# Nanobody mutations against a MarR family protein

The target was a MarR family protein from Methanobacteriales.

Target sequence: MIKINLVKVITGQDLINDMIEKYGSIEQLEKLLEKDKNNGEMFSDLEDWKFFGENPEDEITDITTILTDKLTLTNIELELLNFIKNNNPSSIRELSRLINEDVSNTQRRISRLEQEGLLNLKEGIKNSKIPVVTYDKIEIAI

Starting nanobody, numbered sequentially along the chain: EVQLVESGGGLVQAGGSLRLSCVASGITIGNDNMAWYRQPPGNERDWVATITRFRANYADSVKGRFTVSRDNAKNTLYLQMNSLEPEDTATYYCWDYKRDIWGQGTLVTVSS

Predicted structure:
């Protein structure tokens, strides 16, 4: 098994935005906690929300770990991931045009990278898929 | 197989100190959210402390007396308990939130 860390620096505000997505509002989290007073995860999330509400500019290192027995990363895939991160294409079709590659080849590369956990696909307009790279660094343990 | 094993419990007099350990095997705990809970005799399991990648958070009853920490080189979570009171008497459990795994528990008895 190969261990891969996808590393991103986030802010306190980013964490608050994640909390809003998870609970809706700090008031709703407080309400949920009243019903489940012994929930340590909710207590901790509430305290972190309060802390980063006062410190939204604080930087935090966020790490996603992938364990895999297959890793297919060549210079081509790494350049593609970097291009996506820096150019934010609105679809796989737009990405293929921007990198001057045929759409089916681009789609195949994107599908493989998504399957390996190295990028995500979001819904775009007219059934399009948007490739998204959110991390800043790939660390591979040997 | 994934296991959490608590140790360090025992009998201690009021005002004393004790350090609990929770050793993980089969996983690397890293920056995972981990917690300590305790179950006093004849009572339900109560939250004590949580450690996240950002900070540690404590129940009001233990704030200022207990400190949670971890040593990633030893894959171990700690609970340092100071100024112990008879009300701290309980079986203490560590918990991995992500995997929903509990340890077997370690008994702490605080005599007056």
């Amino acid at each position: 098994m190969i261990k891969i860390n996808l590393v991103k620096v986030i802010t306190g505000q980013d964490l608050i935005n994640d909390m809003i997505e998870k609970y809706g509002s700090i008031e709703q989290l407080e309400k949920l906690l009243e019903k489940d007073k012994n929930n340590g995860e909710m207590f901790s999330d509430l305290e972190d929300w309060k802390f980063f509400g006062e410190n939204p500019e604080d930087e935090i290192t966020d790490i996603t770990t992938i364990l895999t027995d297959k890793l297919t990363l060549t210079n081509i895939e790494l350049e593609l991931l970097n291009f996506i991160k820096n150019n934010n294409p609105s679809s796989i079709r737009e990405l293929s045009r921007l990198i001057n590659e045929d759409v089916s080849n681009t789609q195949r590369r994107i599908s493989r990278l998504e399957q390996e956990g190295l990028l995500n696909l979001k819904e775009g307009i007219k059934n399009s898929k948007i490739p998204v790279v959110t991390y800043d660094k790939i660390e591979i343990a040997i | 197989e994934v296991q959490l094993v608590e140790s360090g419990g025992g009998l201690v007099q009021a005002g004393g100190s004790l350090r609990l350990s929770c050793v993980a095997s089969g996983i690397t705990i890293g920056n995972d959210n981990m917690a300590w809970y305790r179950q006093p005799p004849g009572n339900e399991r109560d939250w004590v402390a949580t450690i996240t990648r950002f900070r540690a958070n404590y129940a009001d009853s233990v704030k200022g007396r207990f400190t949670v920490s971890r040593d990633n080189a030893k894959n171990t979570l700690y609970l340092q308990m100071n100024s112990l009171e008879p009300e701290d008497t309980a079986t203490y459990y560590c918990w991995d939130y992500k995997r929903d795994i509990w340890g077997q528990g370690t008994l702490v008895t605080v005599s007056s």

All structures and binding effects described here came from computation, and none was measured.

## The CDR2 and CDR3 loops

Trial 1 combined p.Arg55Tyr and p.Tyr97Phe. In the binder's CDR2, Arg55 had formed a salt bridge with target Asp48, while Tyr97 in CDR3 had rested on target Gly40 and Glu41, hydrogen bonding to the latter's backbone. With these mutations came looser predicted binding than for the incumbent, the best design so far, which here was the starting nanobody. The variant could not be placed reliably on the target. Losing either the positive charge at 55 or the hydroxyl at 97 may have mattered.

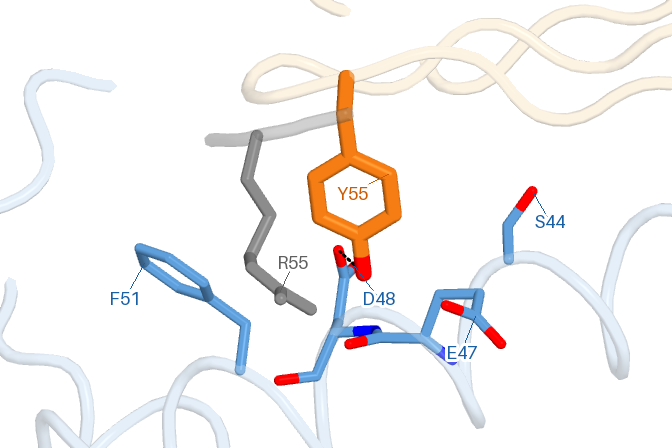
The p.Arg55Tyr site near target Ser44, Glu47, Asp48 and Phe51, with the old side chain gray, the new one orange and target residues blue. Only one of the repeated predictions is pictured each time, with dashes for its possible hydrogen bonds; only those that persist from model to model count as bonds in the text.

Trial 2 made p.Phe54Trp, p.Arg55Tyr and p.Asn57Arg in CDR2. Phe54 had lain against target Leu15 and Ile60, Arg55 had paired with target Asp48, and Asn57 had hydrogen bonded to target Ser44 and Asp48. The variant was predicted to bind worse. Its position on the target was uncertain, so the contacts could not show whether added bulk or lost polar partners were responsible.

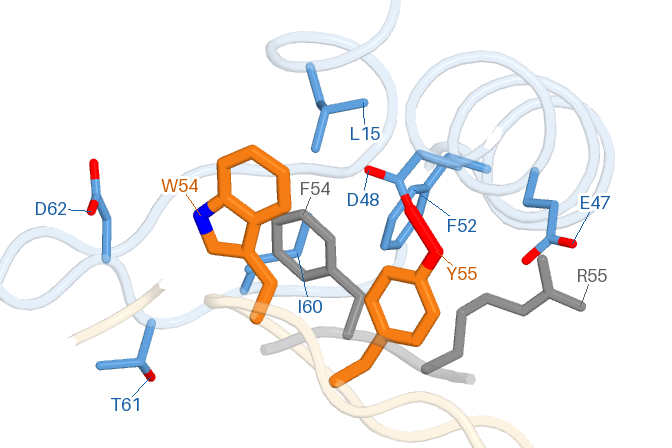
The p.Phe54Trp and p.Arg55Tyr sites near target Leu15, Asp48, Phe52 and Ile60.

Trial 3 introduced p.Arg53His and p.Arg55Leu, replacing the CDR2 arginines that had formed salt bridges with target Asp62 and Asp48, respectively. In terms of predicted binding, this was a step backward from the incumbent. No dependable pose emerged. Histidine is shorter than arginine and mostly uncharged, and leucine is nonpolar, so both probably made poorer partners for aspartate.

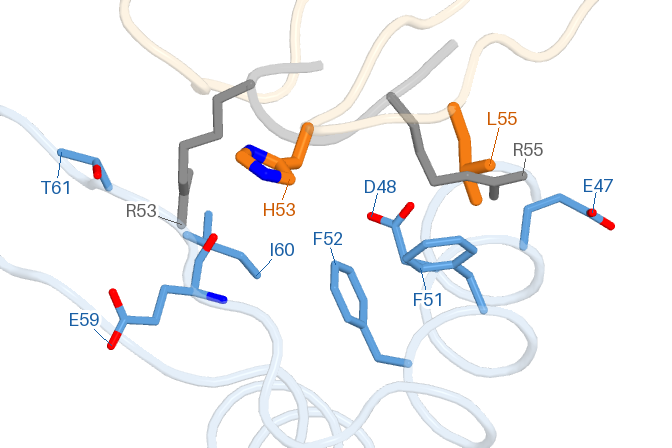
The p.Arg53His and p.Arg55Leu sites near target Asp48, Phe51, Glu59 and Ile60.

## CDR1 and the neighboring loops

Trial 4 paired p.Asn33Leu with p.Phe54Tyr. Asn33 in CDR1 had made no consistent contact, whereas Phe54 had touched target Leu15 and Ile60. The computed outcome, with the incumbent as the point of comparison, was a loss. The binding geometry was again unresolved, leaving the cause unclear.

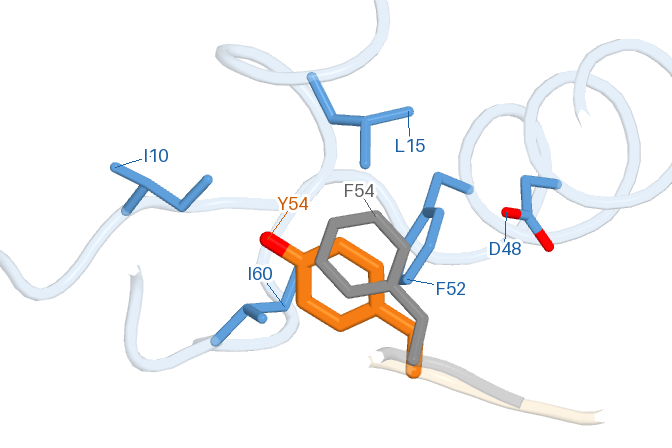
The p.Phe54Tyr site, with the variant superimposed on the earlier design's pose, near target Ile10, Leu15 and Ile60.

Trial 5 concerned p.Thr28Ile, p.Gly30Ser and p.Phe54Tyr. Neither Thr28 nor Gly30, both in CDR1, had engaged the target steadily, and Phe54 had sat on target Leu15 and Ile60. Together the mutations helped predicted binding greatly, and this variant became the incumbent.

Ile28 now packed along a target strand at Thr65, Ile66 and Leu67, while Ser30 only grazed target Thr65. Tyr54 kept the old contacts, reached target Ile10 and hydrogen bonded to target Asp62. Binder Asn31 gained a hydrogen bond to the target's Thr65 backbone, and binder Arg53 bonded to target Thr64 and the Ile63 backbone, although binder Tyr37 lost its bond to the target's Asn38 backbone.

A nonpolar side chain at 28 probably helped anchor CDR1 to the strand, extending the interface. No mutation could take sole credit, however, and p.Phe54Tyr had also been part of the unsuccessful trial 4.

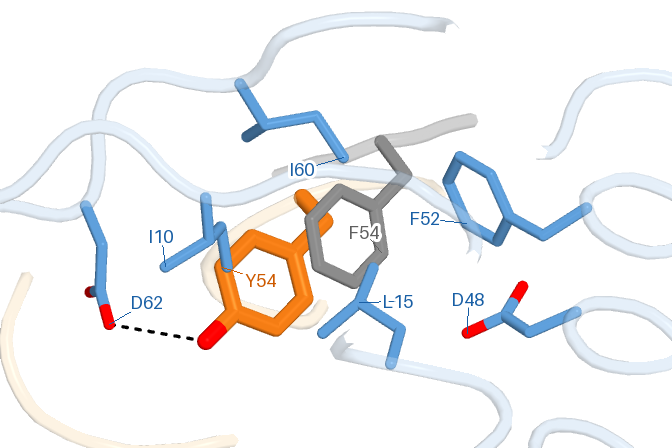
The p.Phe54Tyr site near target Ile10, Leu15, Ile60 and Asp62.

Trial 6 made p.Arg55Lys and p.Asn57Tyr. In the incumbent, Arg55 had paired with target Asp48 and leaned on target Phe51 and Phe52, and Asn57 had hydrogen bonded to target Ser44 and Asp48. Introducing these mutations loosened predicted binding. Tyr57 spread over target Phe43, Ser44, Glu47 and Asp48 and hydrogen bonded to the last, but Lys55 merely brushed target Asp48 and Phe51. Binder Arg53 lost its strand hydrogen bonds, and binder Asn31 switched its bond to the target's Ile63 backbone. Charge alone may have been insufficient at 55: arginine's broad, flat tip can both pair with a carboxylate and lie against aromatic rings.

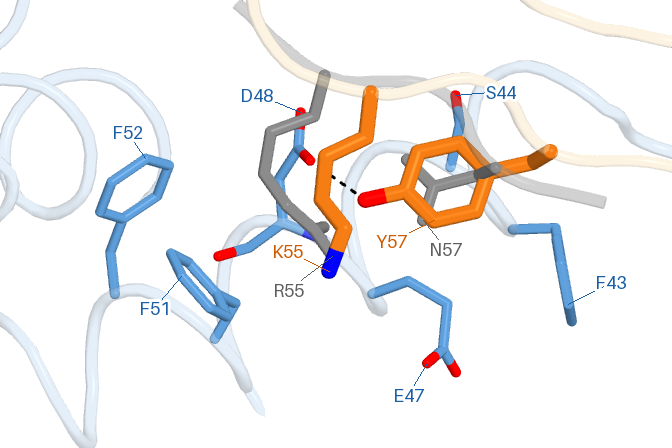
The p.Arg55Lys and p.Asn57Tyr sites near target Phe43, Ser44, Asp48 and Phe51.

Trial 7 combined p.Ile28Thr, p.Tyr54Val and p.Tyr97His. Ile28 had covered target Thr65 to Leu67, Tyr54 had touched target Ile10, Leu15, Ile60 and Asp62, and Tyr97 had bonded to the target's Glu41 backbone. This variant was predicted to bind far worse. The pose shifted, Thr28 found no stable contact, and Val54 reached only target Ile60, though His97 did hydrogen bond to target Glu41. The smaller side chains at 28 and 54 probably gave up too much nonpolar packing.

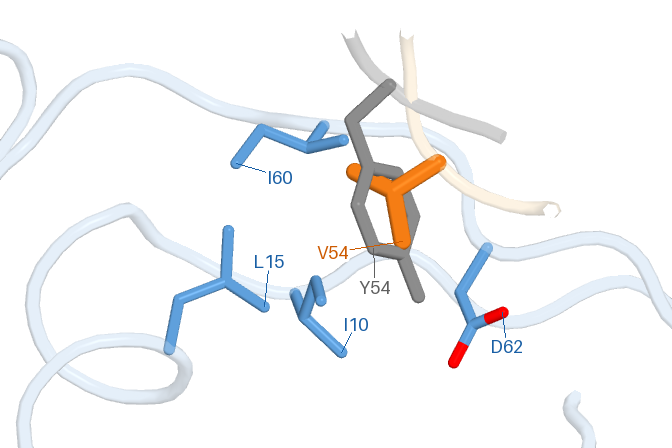
The p.Tyr54Val site near target Ile10, Leu15, Ile60 and Asp62.

Trial 8 introduced p.Ile28Val, p.Asn31Ser and p.Arg55Met. Ile28 had lain on target Thr65 to Leu67, Asn31 had touched target Thr64 and bonded to the Thr65 backbone, and Arg55 had engaged target Asp48, Phe51 and Phe52. For modelled binding, this was a long step backward from the incumbent. Val28 touched only target Thr65, Ser31 stayed on target Thr64 without the backbone bond, and Met55 met target Asp48 and Phe51 without a salt bridge. The shorter CDR1 residues and the missing charge plausibly outweighed some new packing elsewhere in CDR2.

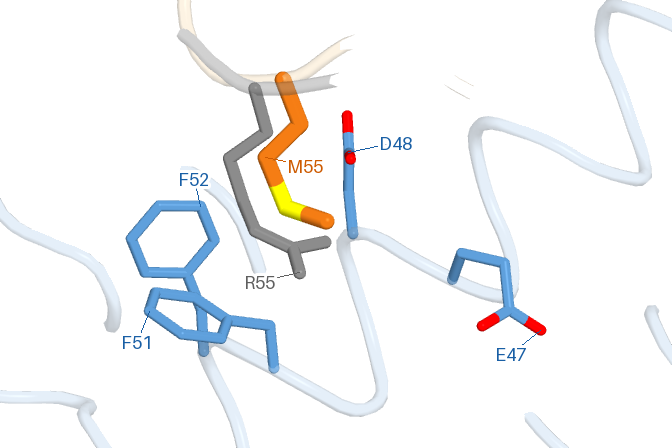
The p.Arg55Met site near target Glu47, Asp48, Phe51 and Phe52.

Trial 9 paired p.Ile28Thr with p.Thr52Asn. Ile28 had packed on target Thr65 to Leu67, while Thr52 in CDR2 had only skimmed target Ser44 and Asp48. Against the incumbent, the predicted outcome was a large loss. Asn52 gained a hydrogen bond to target Asp48, but Thr28 had no lasting contact and binder Arg53 lost its strand hydrogen bonds. As in trial 7, threonine seemed too small and polar to hold the strand, although Asn52 may have contributed to the loss.

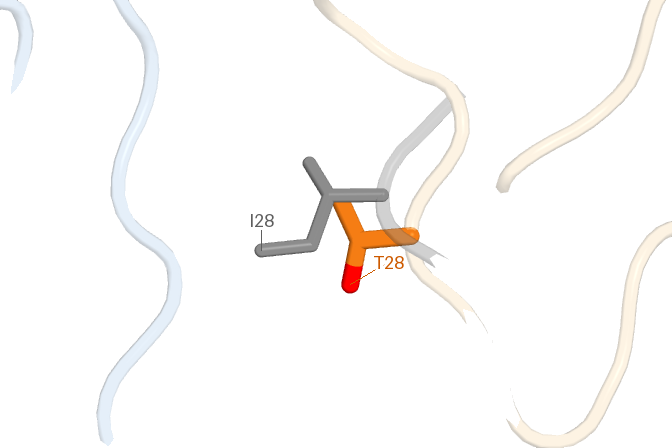
The p.Ile28Thr site, with the old binder superimposed on the new pose and no target residue close enough to draw.

## In and around CDR2

Trial 10 involved p.Ala56Thr in CDR2 and p.Asp100Lys in CDR3, where neither original residue had touched the target consistently. The pair helped predicted binding and was carried forward in the new incumbent. Neither new residue made steady contact, and binder Arg53 and Tyr97 lost their hydrogen bonds to the target backbone, so the contacts did not explain the gain. One possibility was that replacing a negative charge with a positive one suited this acidic target at a distance.

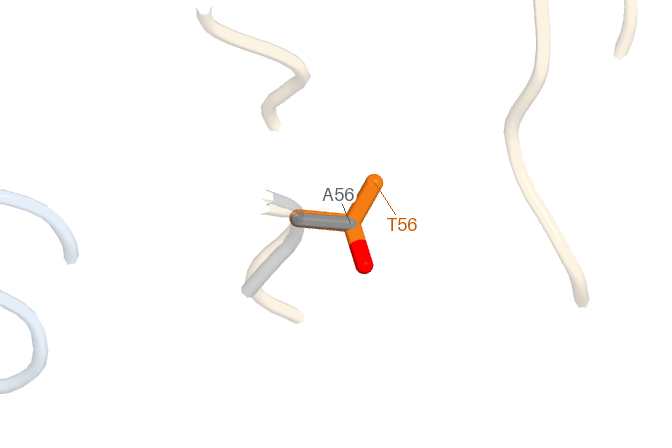
The p.Ala56Thr site, with no target residue close enough to draw.

Trial 11 made p.Arg53Trp and p.Tyr54Phe. Arg53 had formed a salt bridge with target Asp62, and Tyr54 had packed on target Ile10, Leu15 and Ile60. These mutations brought much looser predicted binding. Trp53 lay over target Ile60, Thr61 and Asp62 with no salt bridge, and Phe54 traded target Ile10 and Leu15 for Asp48 and Phe52. Binder Ile28, Arg55 and Asn57 also lost contacts. Aromatic packing at 53 apparently did not replace the charge pair, though the missing hydroxyl at 54 could also have mattered.

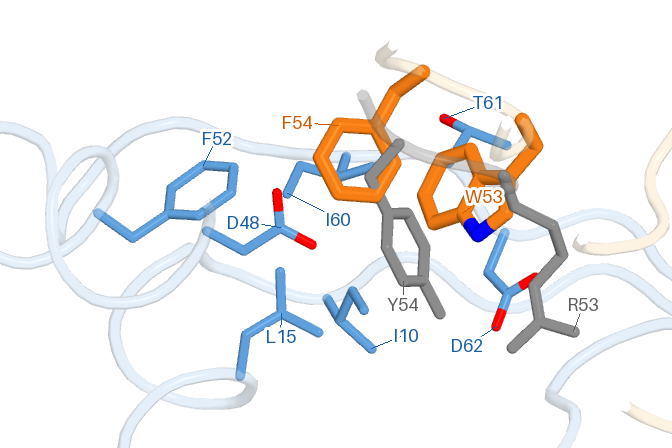
The p.Arg53Trp and p.Tyr54Phe sites near target Leu15, Phe52, Ile60 and Asp62.

Trial 12 combined p.Asn31His, p.Arg55Ile and p.Asn57Tyr. Asn31 had bonded to the target's Thr65 backbone, while Arg55 and Asn57 had held target Asp48 by a salt bridge and a hydrogen bond. The variant was expected to bind much worse. It had no trustworthy pose, perhaps because polar anchors on the target's strand and helix were disturbed at once.

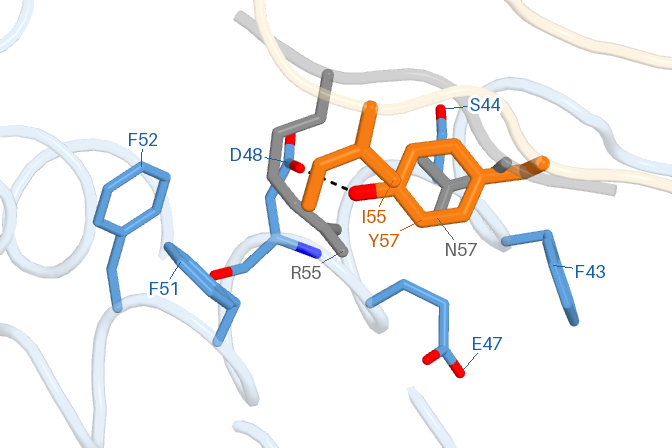
The p.Arg55Ile and p.Asn57Tyr sites near target Ser44, Asp48, Phe51 and Phe52.

Trial 13 introduced p.Thr50Arg and p.Asn57Arg. Both CDR2 residues had packed on target Ser44, with Thr50 hydrogen bonding to it and Asn57 to target Asp48. In predicted binding, this was a major step back from the incumbent. No reliable placement was found. Long arginines may have crowded the helix where compact residues had fitted, suggesting that positive charge was not welcome everywhere.

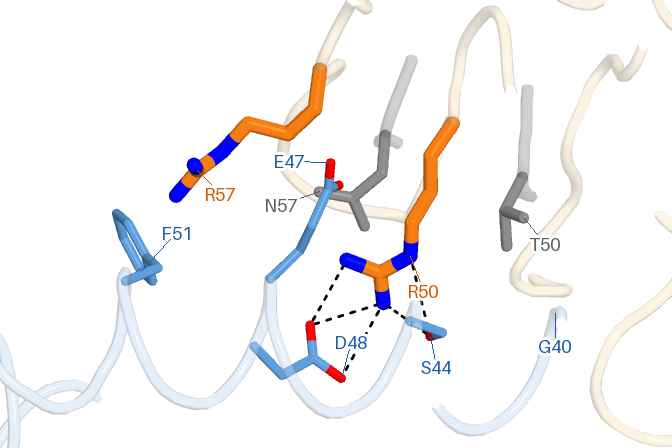
The p.Thr50Arg and p.Asn57Arg sites near target Gly40, Ser44, Glu47 and Asp48.

## The loops flanking CDR2

Trial 14 paired p.Asp32Asn in CDR1 with p.Arg99Asn in CDR3, neither position having had a regular target partner. Compared with the incumbent, the computed outcome was a wash, and the mutations were not kept. Neither asparagine made steady contact, and net charge was unchanged, which may explain the indifference.

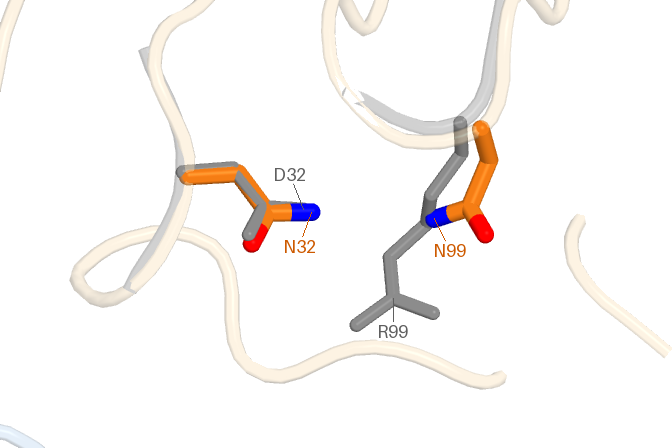
The p.Asp32Asn and p.Arg99Asn sites, with no target residue close enough to draw.

Trial 15 concerned p.Ile28Val, p.Arg55Leu and p.Tyr97Phe. Ile28 had covered target Thr65 to Leu67, Arg55 had engaged target Asp48, Phe51 and Phe52, and Tyr97 had rested on target Glu41. The combination hurt predicted binding badly. Val28 lost target Ile66, and Leu55 lost the salt bridge and target Phe52. Phe97 packed on target Gly40 and Glu41, and binder Trp47 and Asn57 gained contacts. As in trial 8, extra packing elsewhere apparently did not offset the losses at 28 and 55.

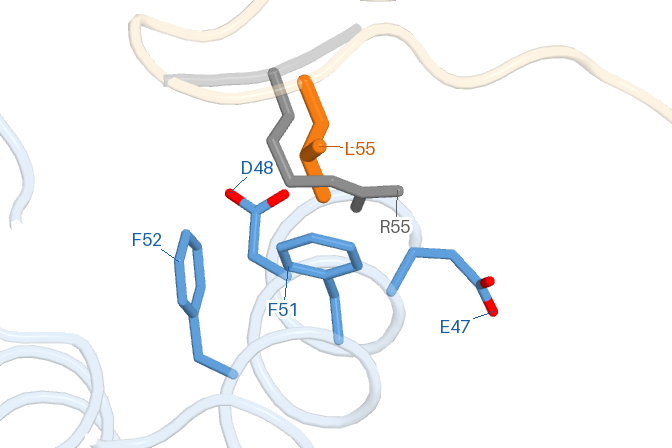
The p.Arg55Leu site near target Glu47, Asp48, Phe51 and Phe52.

## The interface as a whole

The best design came from trial 10 and carried p.Thr28Ile, p.Gly30Ser, p.Phe54Tyr, p.Ala56Thr and p.Asp100Lys. It was predicted to bind far better than the starting nanobody, with moderate confidence in the modelled interface.

Final sequence: EVQLVESGGGLVQAGGSLRLSCVASGIIISNDNMAWYRQPPGNERDWVATITRYRTNYADSVKGRFTVSRDNAKNTLYLQMNSLEPEDTATYYCWDYKRKIWGQGTLVTVSS

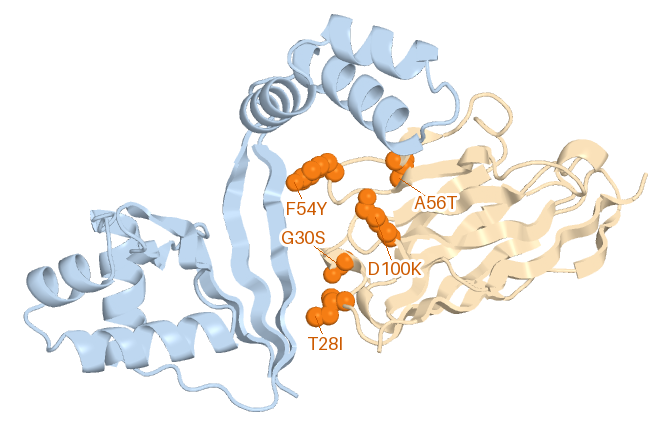
The whole final complex, with the target pale blue, the binder pale orange and side chains that differ from the start as orange spheres.

Along the target's strands, the predictions favored isoleucine at binder position 28 against Thr65 to Leu67, asparagine at 31 for the Thr65 backbone, arginine at 53 for Asp62, and tyrosine at 54 over Ile10, Leu15 and Ile60. On the target's helix, they favored arginine at 55 for Asp48, Phe51 and Phe52, with compact polar residues at 50 and 57 near Ser44 and Asp48. Binder Tyr97 rested on target Glu41, and the unmutated framework residues Arg45, Asp46 and Trp47 held target Asn38.

The predictions disfavored smaller residues at 28 or 54, bulky ones at 50 or 57, and every replacement tried for Arg53 or Arg55, even lysine at 55. Because mutations always came in groups, each preference remained an inference. Overall, the favored binder combined nonpolar packing on the strands with arginines placed to meet the target's aspartates.